# An arginine beside a tryptophan: editing a minibinder against a MerR-type domain

The most distinctive residue of this site is an arginine. It lies on a target helix, directly after a valine and three positions before a tryptophan, so a binder must satisfy a positive charge and cover greasy surface in the same small area. The target is an HTH merR-type domain-containing protein from Alphaproteobacteria; domains of this family are best known from transcription regulators that bind DNA. The binder is a 94-residue helical minibinder.

Everything described here, structures and outcomes alike, was computed; nothing was measured in a laboratory.

Target sequence: MQVVGSADARAIAGLSHNRLREWTGRRGLVEPDIPASGKGTQARFSWRTLLMLRLAKSLQDDLGVELFAHKQNLRSIQKALQGETVRALWDKAAVLSLTHGASLVQETDLMALSQHATIVIALQPHLREIVTDLGAAEPTMQLPLFPVSSIR

Starting binder sequence: NPLVDSYEGAPEEDKELLRRFLADFPDLERRALAAMRRGDKAEARRVHLEAGAKFKADADRLTATGAAVFGKIDPDLADRIDFLLMWVLMAAEQ

In silico complex, binder last:
Amino acid sequence: MQVVGSADARAIAGLSHNRLREWTGRRGLVEPDIPASGKGTQARFSWRTLLMLRLAKSLQDDLGVELFAHKQNLRSIQKALQGETVRALWDKAAVLSLTHGASLVQETDLMALSQHATIVIALQPHLREIVTDLGAAEPTMQLPLFPVSSIR
Amino acid sequence: NPLVDSYEGAPEEDKELLRRFLADFPDLERRALAAMRRGDKAEARRVHLEAGAKFKADADRLTATGAAVFGKIDPDLADRIDFLLMWVLMAAEQ
Repeated sequence: MQVVGSADARAIAGLSHNRLREWTGRRGLVEPDIPASGKGTQARFSWRTLLMLRLAKSLQDDLGVELFAHKQNLRSIQKALQGETVRALWDKAAVLSLTHGASLVQETDLMALSQHATIVIALQPHLREIVTDLGAAEPTMQLPLFPVSSIR
Repeated sequence: NPLVDSYEGAPEEDKELLRRFLADFPDLERRALAAMRRGDKAEARRVHLEAGAKFKADADRLTATGAAVFGKIDPDLADRIDFLLMWVLMAAEQ
């Protein structure tokens, strides 16, 4: 499993040191894949966990959501991401409700979910940034094909 | 690839597709990287379009088969196949 350290996770998720530490530590909103285990170690983050950090940032910064109110929803989404591929998630959204839980839903099914107030976050913009940034940072294989944005 | 050959949980048609990807993609990646390093954007774009022509239609099957064959034994390779195919799809959008 490819993982990155805290500095790369902050850069990819757009988080300050304090917010990453708060969300992955005291508040336990997003669990790192490998927790820090003492002096000389740092938490490590998979692409799935980086997606969780980006979703949490969007909830707080773009939608004004109190993240602790959604702690269980964030845990449910993180659990649902296990075993998923980027391709399988490409056309899905995260759907969150304080009273009806959270899930990953095909974008084509979103119209059927308008029965109650629901937060919807499309995954593809976040997945694009994660794939681009991790592909550029991969040290163990030939460099991947360059990001689409650099072709233009 | 002995892991692909020994895996019995996927159709042979899908395993053959994965074999072609693993055989062909390193050359495409090498050529694109070389073009990028010398600033040859036109050649880099041609290589990305070639990769799209070969693999875009089969990206779902390739990703699923890669996850099935490698997901437990070599999860880093399974993720790499997934990421490479997503790069192919993203490039083909242009």

The arginine is the target's R87, with V86 and W90 as its neighbors. In the starting model, binder D60 formed a salt bridge with R87, while T63, M86 and L89 packed against it. Binder D82 hydrogen-bonded to the target backbone at V86 and R87. Deeper in the site, binder F83 packed on W47, V86, V131 and L134, and W87 covered V131 and G135 while hydrogen-bonding to the backbone of V131. At the edges, binder D76 reached the target's first two residues, M1 and Q2, and E93 formed a salt bridge with R128.

Each design below was made from the best one so far, called the parent.

## T63Q

This design carried one edit, T63Q, on the binder's fourth helix. Predicted affinity was far lower, and the parent was kept. T63 had packed on the target's T85 and R87. With glutamine there, the model no longer settled on a binding arrangement, so no new contacts can be read. A likely reason is size: glutamine is longer than threonine, in a spot where the smaller residue already fitted against the target.

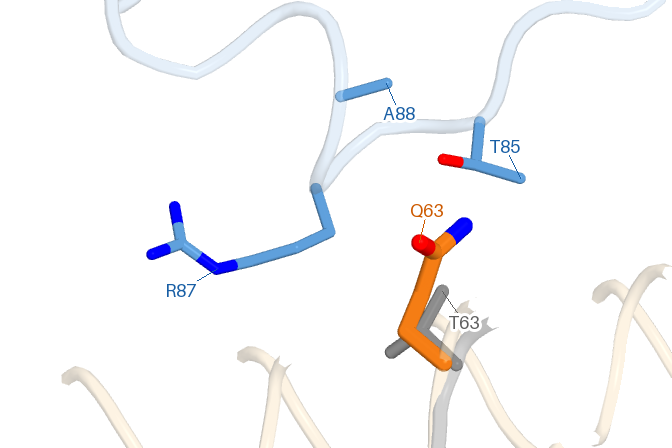
T63Q drawn on the parent's pose, with the old side chain gray, the new one orange, and target residues T85, R87 and A88 blue. Dashes in these pictures mark polar contacts in a single prediction; the description keeps to bonds found in a majority of the models.

## F55W/D76E/F83L/M86Q

Four edits came together: F55W on the third helix, and D76E, F83L and M86Q on the fifth. Predicted affinity was far higher, and all four were carried into the new parent. Residue 55 had no steady target contact before or after. E76 packed on M1 and Q2 but gave up the hydrogen bonds D76 had made to their backbone. L83 kept W47 and L134 and lost V86 and V131. Q86 still packed on V86 and W90, added V131, and hydrogen-bonded to R87, which methionine could not do. The pose also shifted, bringing binder P75 and D79 onto M1. Gaining a polar partner for R87 may have helped, but the edits were not separated, so none can be given the credit.

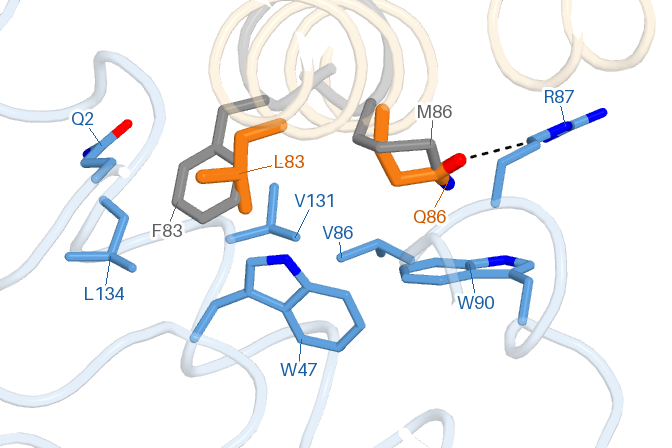
F83L and M86Q, with target residues Q2, W47, V86, R87, W90, V131 and L134.

## L3R/E29Q/Q86A/L89K

The next design combined L3R, E29Q, Q86A and L89K. Predicted affinity was far lower than the parent's, and none of the edits was kept. Residue 3 touched nothing steady in either version, and residue 29 made only glancing contacts. At position 86, alanine still packed on V86 and V131 but lost W90 and the hydrogen bond to R87. L89 had brushed R87; K89 did not, and it placed a positive charge near another. The contacts of P75 and D79 with M1 and Q2 also disappeared. The loss of Q86's polar group is a plausible contributor, though not an isolated one.

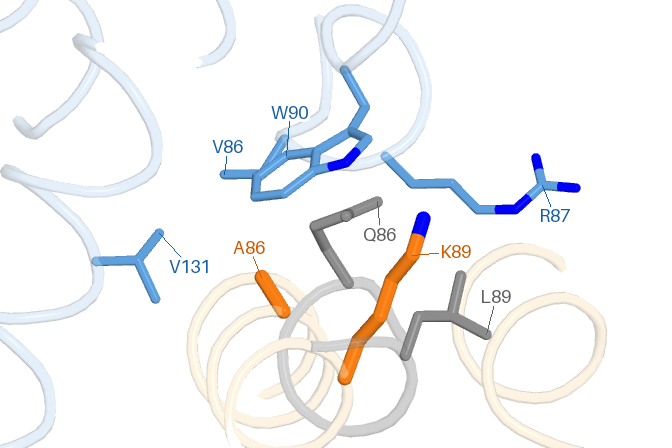
Q86A and L89K, with target residues V86, R87, W90 and V131.

## D58H

D58H changed a loop residue of the binder that had no steady contact with the target. Predicted affinity was lower, and the parent stayed in place. H58 made no steady contact either. The pose shifted, and binder W87 lost its packing on the target's A136. That is a modest change, and the contacts do not explain the result any further.

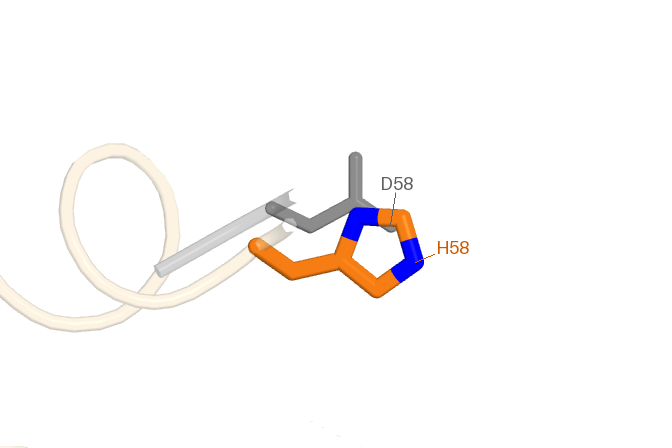
D58H, with the old binder laid onto the new pose; no target residue lies close enough to be drawn.

## D79E

D79E exchanged one acid for another on the fifth helix. Predicted affinity was far lower, and aspartate was retained. In the parent, D79 packed on M1, hydrogen-bonded to the backbone of Q2 and formed a salt bridge with R48. E79 kept the link to Q2 and packed on W47, but lost M1 and the salt bridge. P75 and W87 each lost a contact as the pose moved. Since the charge was unchanged, the extra length of glutamate is the likelier cause.

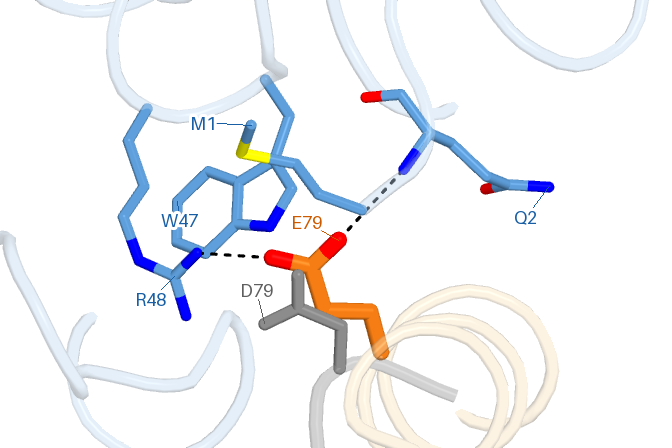
D79E, with target residues M1, Q2, W47 and R48.

## E93L

E93L replaced an acid near the end of the binder with a greasy side chain. Predicted affinity was far lower, and E93 remained in the parent. E93 had formed a salt bridge with R128, which L93 only grazed. Binder L33 and M36 gained packing on G135, while D79 lost its hydrogen bond to the backbone of Q2 and W87 its contact with A136. The new packing apparently did not make up for leaving R128 without its charged partner.

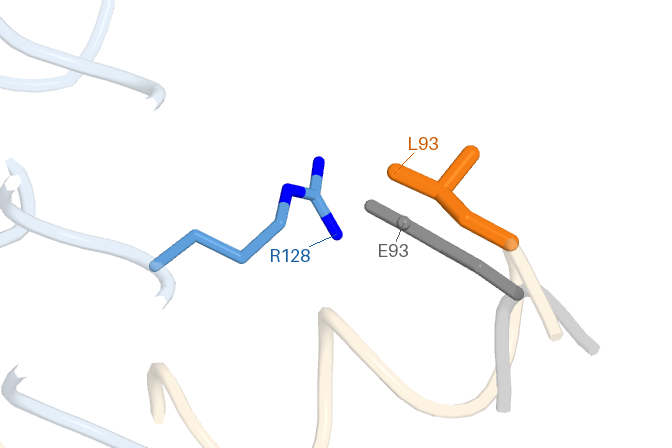
E93L, with target residue R128.

## D60L/D79E/L84I/L89F

This design joined D60L, D79E, L84I and L89F. Predicted affinity was far lower, and the parent was unchanged. The model found no dependable arrangement for the complex. In the parent, D60 and D79 had formed salt bridges with R87 and R48, whereas L84 and L89 had made only slight contacts, with F146 and R87. Leucine at 60 could not pair with R87's charge, a probable part of the trouble, though the four edits cannot be told apart.

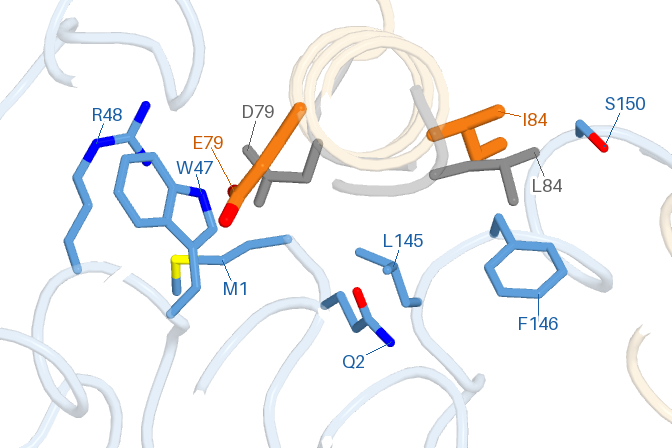
D79E and L84I, with target residues M1, Q2, W47, R48, L145, F146 and S150.

## A59K

A59K put a long, positively charged side chain where the binder had a small one. Predicted affinity was far lower, so alanine stayed. A59 had packed on R87, and with lysine the predicted complex lost its definition. Lysine brings both added bulk and a charge like that of R87; either could be unwelcome here, and this design does not say which mattered more.

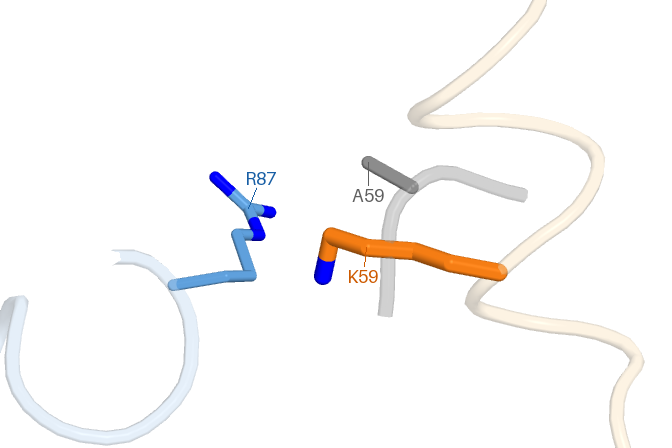
A59K drawn on the parent's pose, with target residue R87.

## M36L/A59I/D74E/E93S

Here M36L, A59I, D74E and E93S were made together. Predicted affinity was far lower, and all four were dropped. Again no trustworthy pose emerged. M36 had made slight contact with A136, A59 had packed on R87, D74 had no steady contact, and E93 had held R128. Serine could not replace that last salt bridge. Isoleucine carried no charge but did add bulk at 59, which is consistent with a need for a small residue there, without proving it.

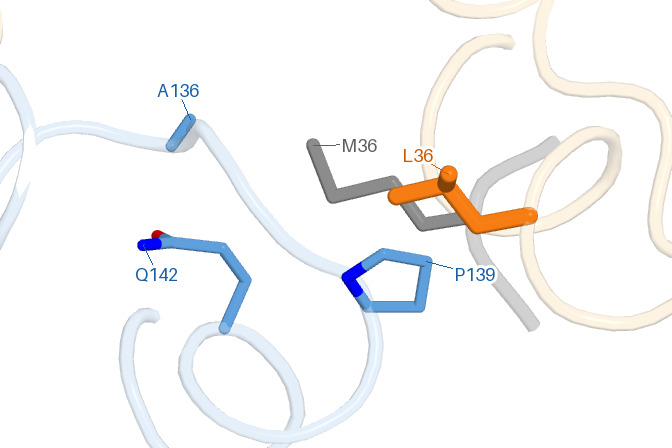
M36L drawn on the parent's pose, with target residues A136, P139 and Q142.

## H48N/D60E/R80K/L83M

H48N, D60E, R80K and L83M formed the next design. Predicted affinity was far lower, and the parent held. Several local contacts nevertheless survived: E60 kept the salt bridge with R87, and M83 packed on W47 and L134 and added V131. K80 still packed on L145 but lost R80's hydrogen bond to its backbone. Residue 48 had no steady contact either way. As the pose shifted, D79 let go of M1 and Q2, and Q86 lost its hydrogen bond to R87. Those more distant losses may account for the drop, but no single edit can be blamed.

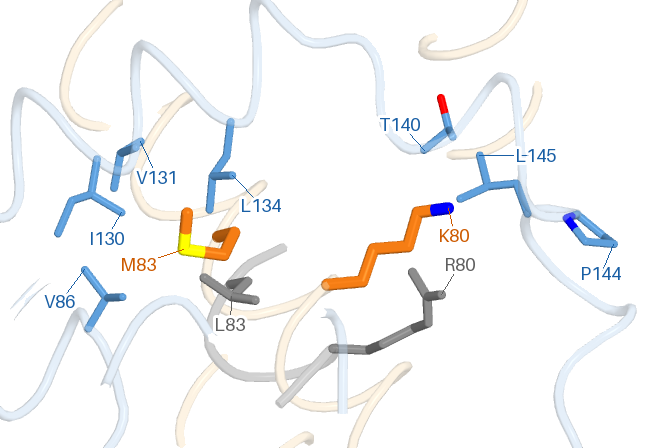
L83M and R80K, with target residues V86, I130, V131, L134, T140, P144 and L145.

## D82I

D82I replaced a polar, charged residue on the fifth helix with a greasy one. Predicted affinity was far lower, and D82 was retained. D82 had packed on T85 and V86 and hydrogen-bonded to the backbone of V86 and R87. Isoleucine's side chain cannot form those hydrogen bonds, which probably explains why the modelled interface became unreliable.

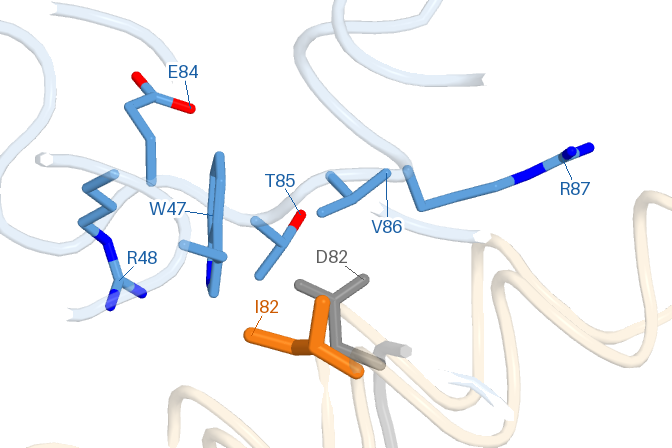
D82I drawn on the parent's pose, with target residues W47, R48, E84, T85, V86 and R87.

## A32S

A32S altered a second-helix residue with no steady target contact. Predicted affinity was higher, and S32 was carried into the new parent. Serine touched nothing on the target either, but the pose shifted. M36 now packed on G135, D60 packed on R87 as well as pairing with its charge, and W87 recovered its hydrogen bond to the backbone of V131. In exchange, P75 lost M1, L83 lost W47 and W87 lost A136. The gain may lie in this rearrangement; how serine prompted it is not clear from the contacts.

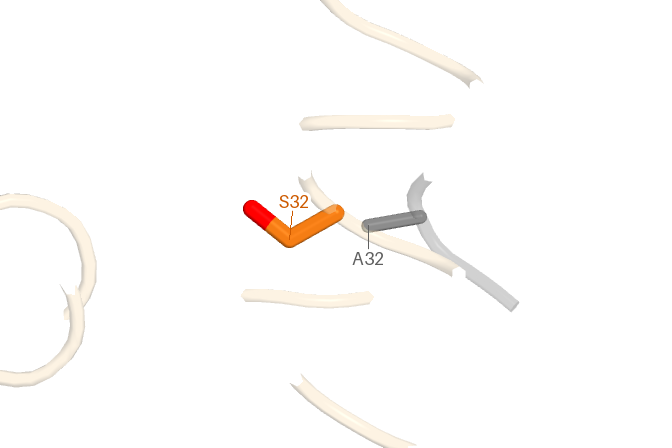
A32S, with the old binder laid onto the new pose; no target residue lies close enough to be drawn.

## A34S

A34S made the same kind of exchange two positions along. Predicted affinity was essentially unchanged, and the edit was not carried forward. Neither alanine nor serine had a steady target contact at 34, which agrees with the flat result.

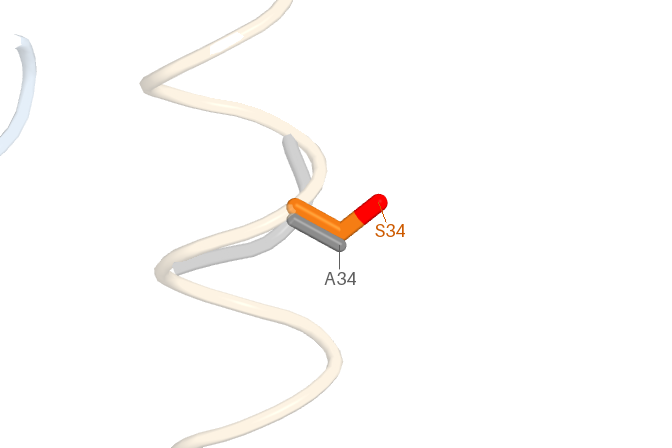
A34S, with no target residue close enough to be drawn.

## M36L

M36L was now tried alone. Predicted affinity was lower, and methionine stayed. M36 had packed on G135, a contact the shorter leucine did not make. The pose shifted too, and D60 lost its packing on R87. The missing reach of the side chain is a reasonable explanation.

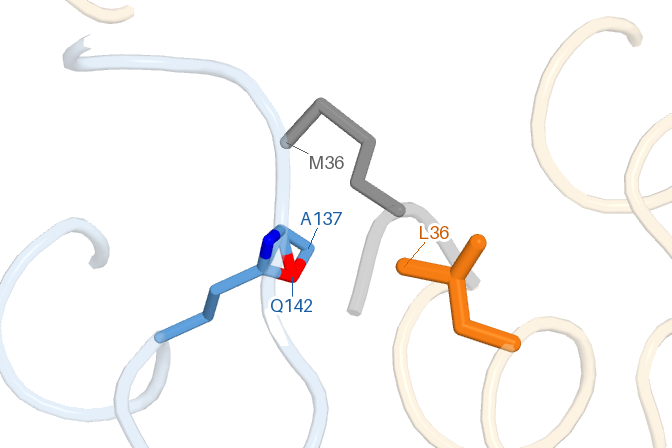
M36L, with the old binder laid onto the new pose and target residues A137 and Q142.

## Q86V

Q86V exchanged a polar side chain for a greasy one beside R87. Predicted affinity was far lower, and Q86 was kept. V86 of the binder still packed on the target's V86, W90 and V131, and on R87 as well, but it could not hydrogen-bond to R87. D60 lost its packing on R87, and L83 its packing on L134. With so much greasy contact preserved, the lost hydrogen bond is the likeliest cause.

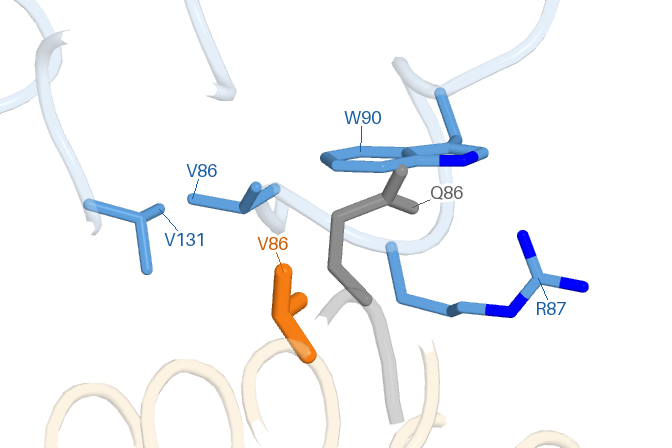
Q86V, with target residues V86, R87, W90 and V131.

## R37A/D60N/D79E/D82L

R37A, D60N, D79E and D82L were combined. Predicted affinity was far lower, and the parent stood. No reliable pose was obtained. R37 had packed on P139, D60 and D79 had paired with R87 and R48, and D82 had hydrogen-bonded to the backbone of V86 and R87. Asparagine has no charge to offer R87, and leucine cannot replace D82's hydrogen bonds; both losses probably counted, in unknown proportion.

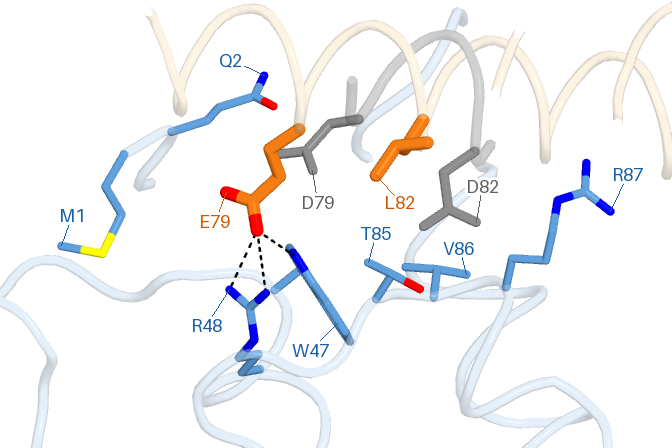
D79E and D82L, with target residues M1, Q2, W47, R48, T85, V86 and R87.

## The best design

The best design was the last parent, carrying A32S/F55W/D76E/F83L/M86Q relative to the start. Its predicted affinity was far higher than the starting design's, and its interface was modelled with confidence.

Final binder sequence: NPLVDSYEGAPEEDKELLRRFLADFPDLERRSLAAMRRGDKAEARRVHLEAGAKWKADADRLTATGAAVFGKIDPELADRIDLLLQWVLMAAEQ

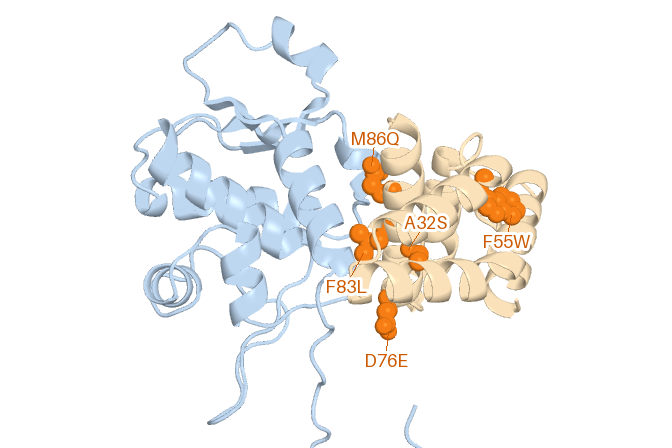
The whole final complex, with the target pale blue, the binder pale orange, and the side chains that differ from the start shown as orange spheres.

## What this target wants from a binder

The predictions favor a binder that answers the target's exposed charges precisely and covers the greasy surface between them. Around R87, they favor an acid at 60, a hydrogen-bonding glutamine at 86, and small residues at 59 and 63. Glutamine's case is the strongest: valine alone kept the packing and still fared far worse in prediction. The acid at 60 was only ever changed alongside other residues, so its importance is inferred from its salt bridge.

Aspartate is favored at 82, where it hydrogen-bonds to the target backbone, and at 79, where it pairs with R48 and even glutamate was predicted to be far weaker. An acid at 93 suits R128. Greasy replacements at 82 and 93 are best avoided.

Between these polar points, L83, W87 and M90 cover V131 and its neighbors, and M36 reaches G135. Leucine at 83 came in with a favorable group but was never tested alone, and W87 and M90 were never changed, so their value rests on their contacts. Finally, residues that do not touch the target still deserve care: the predictions favored serine at 32, were indifferent to it at 34, and disfavored histidine at 58.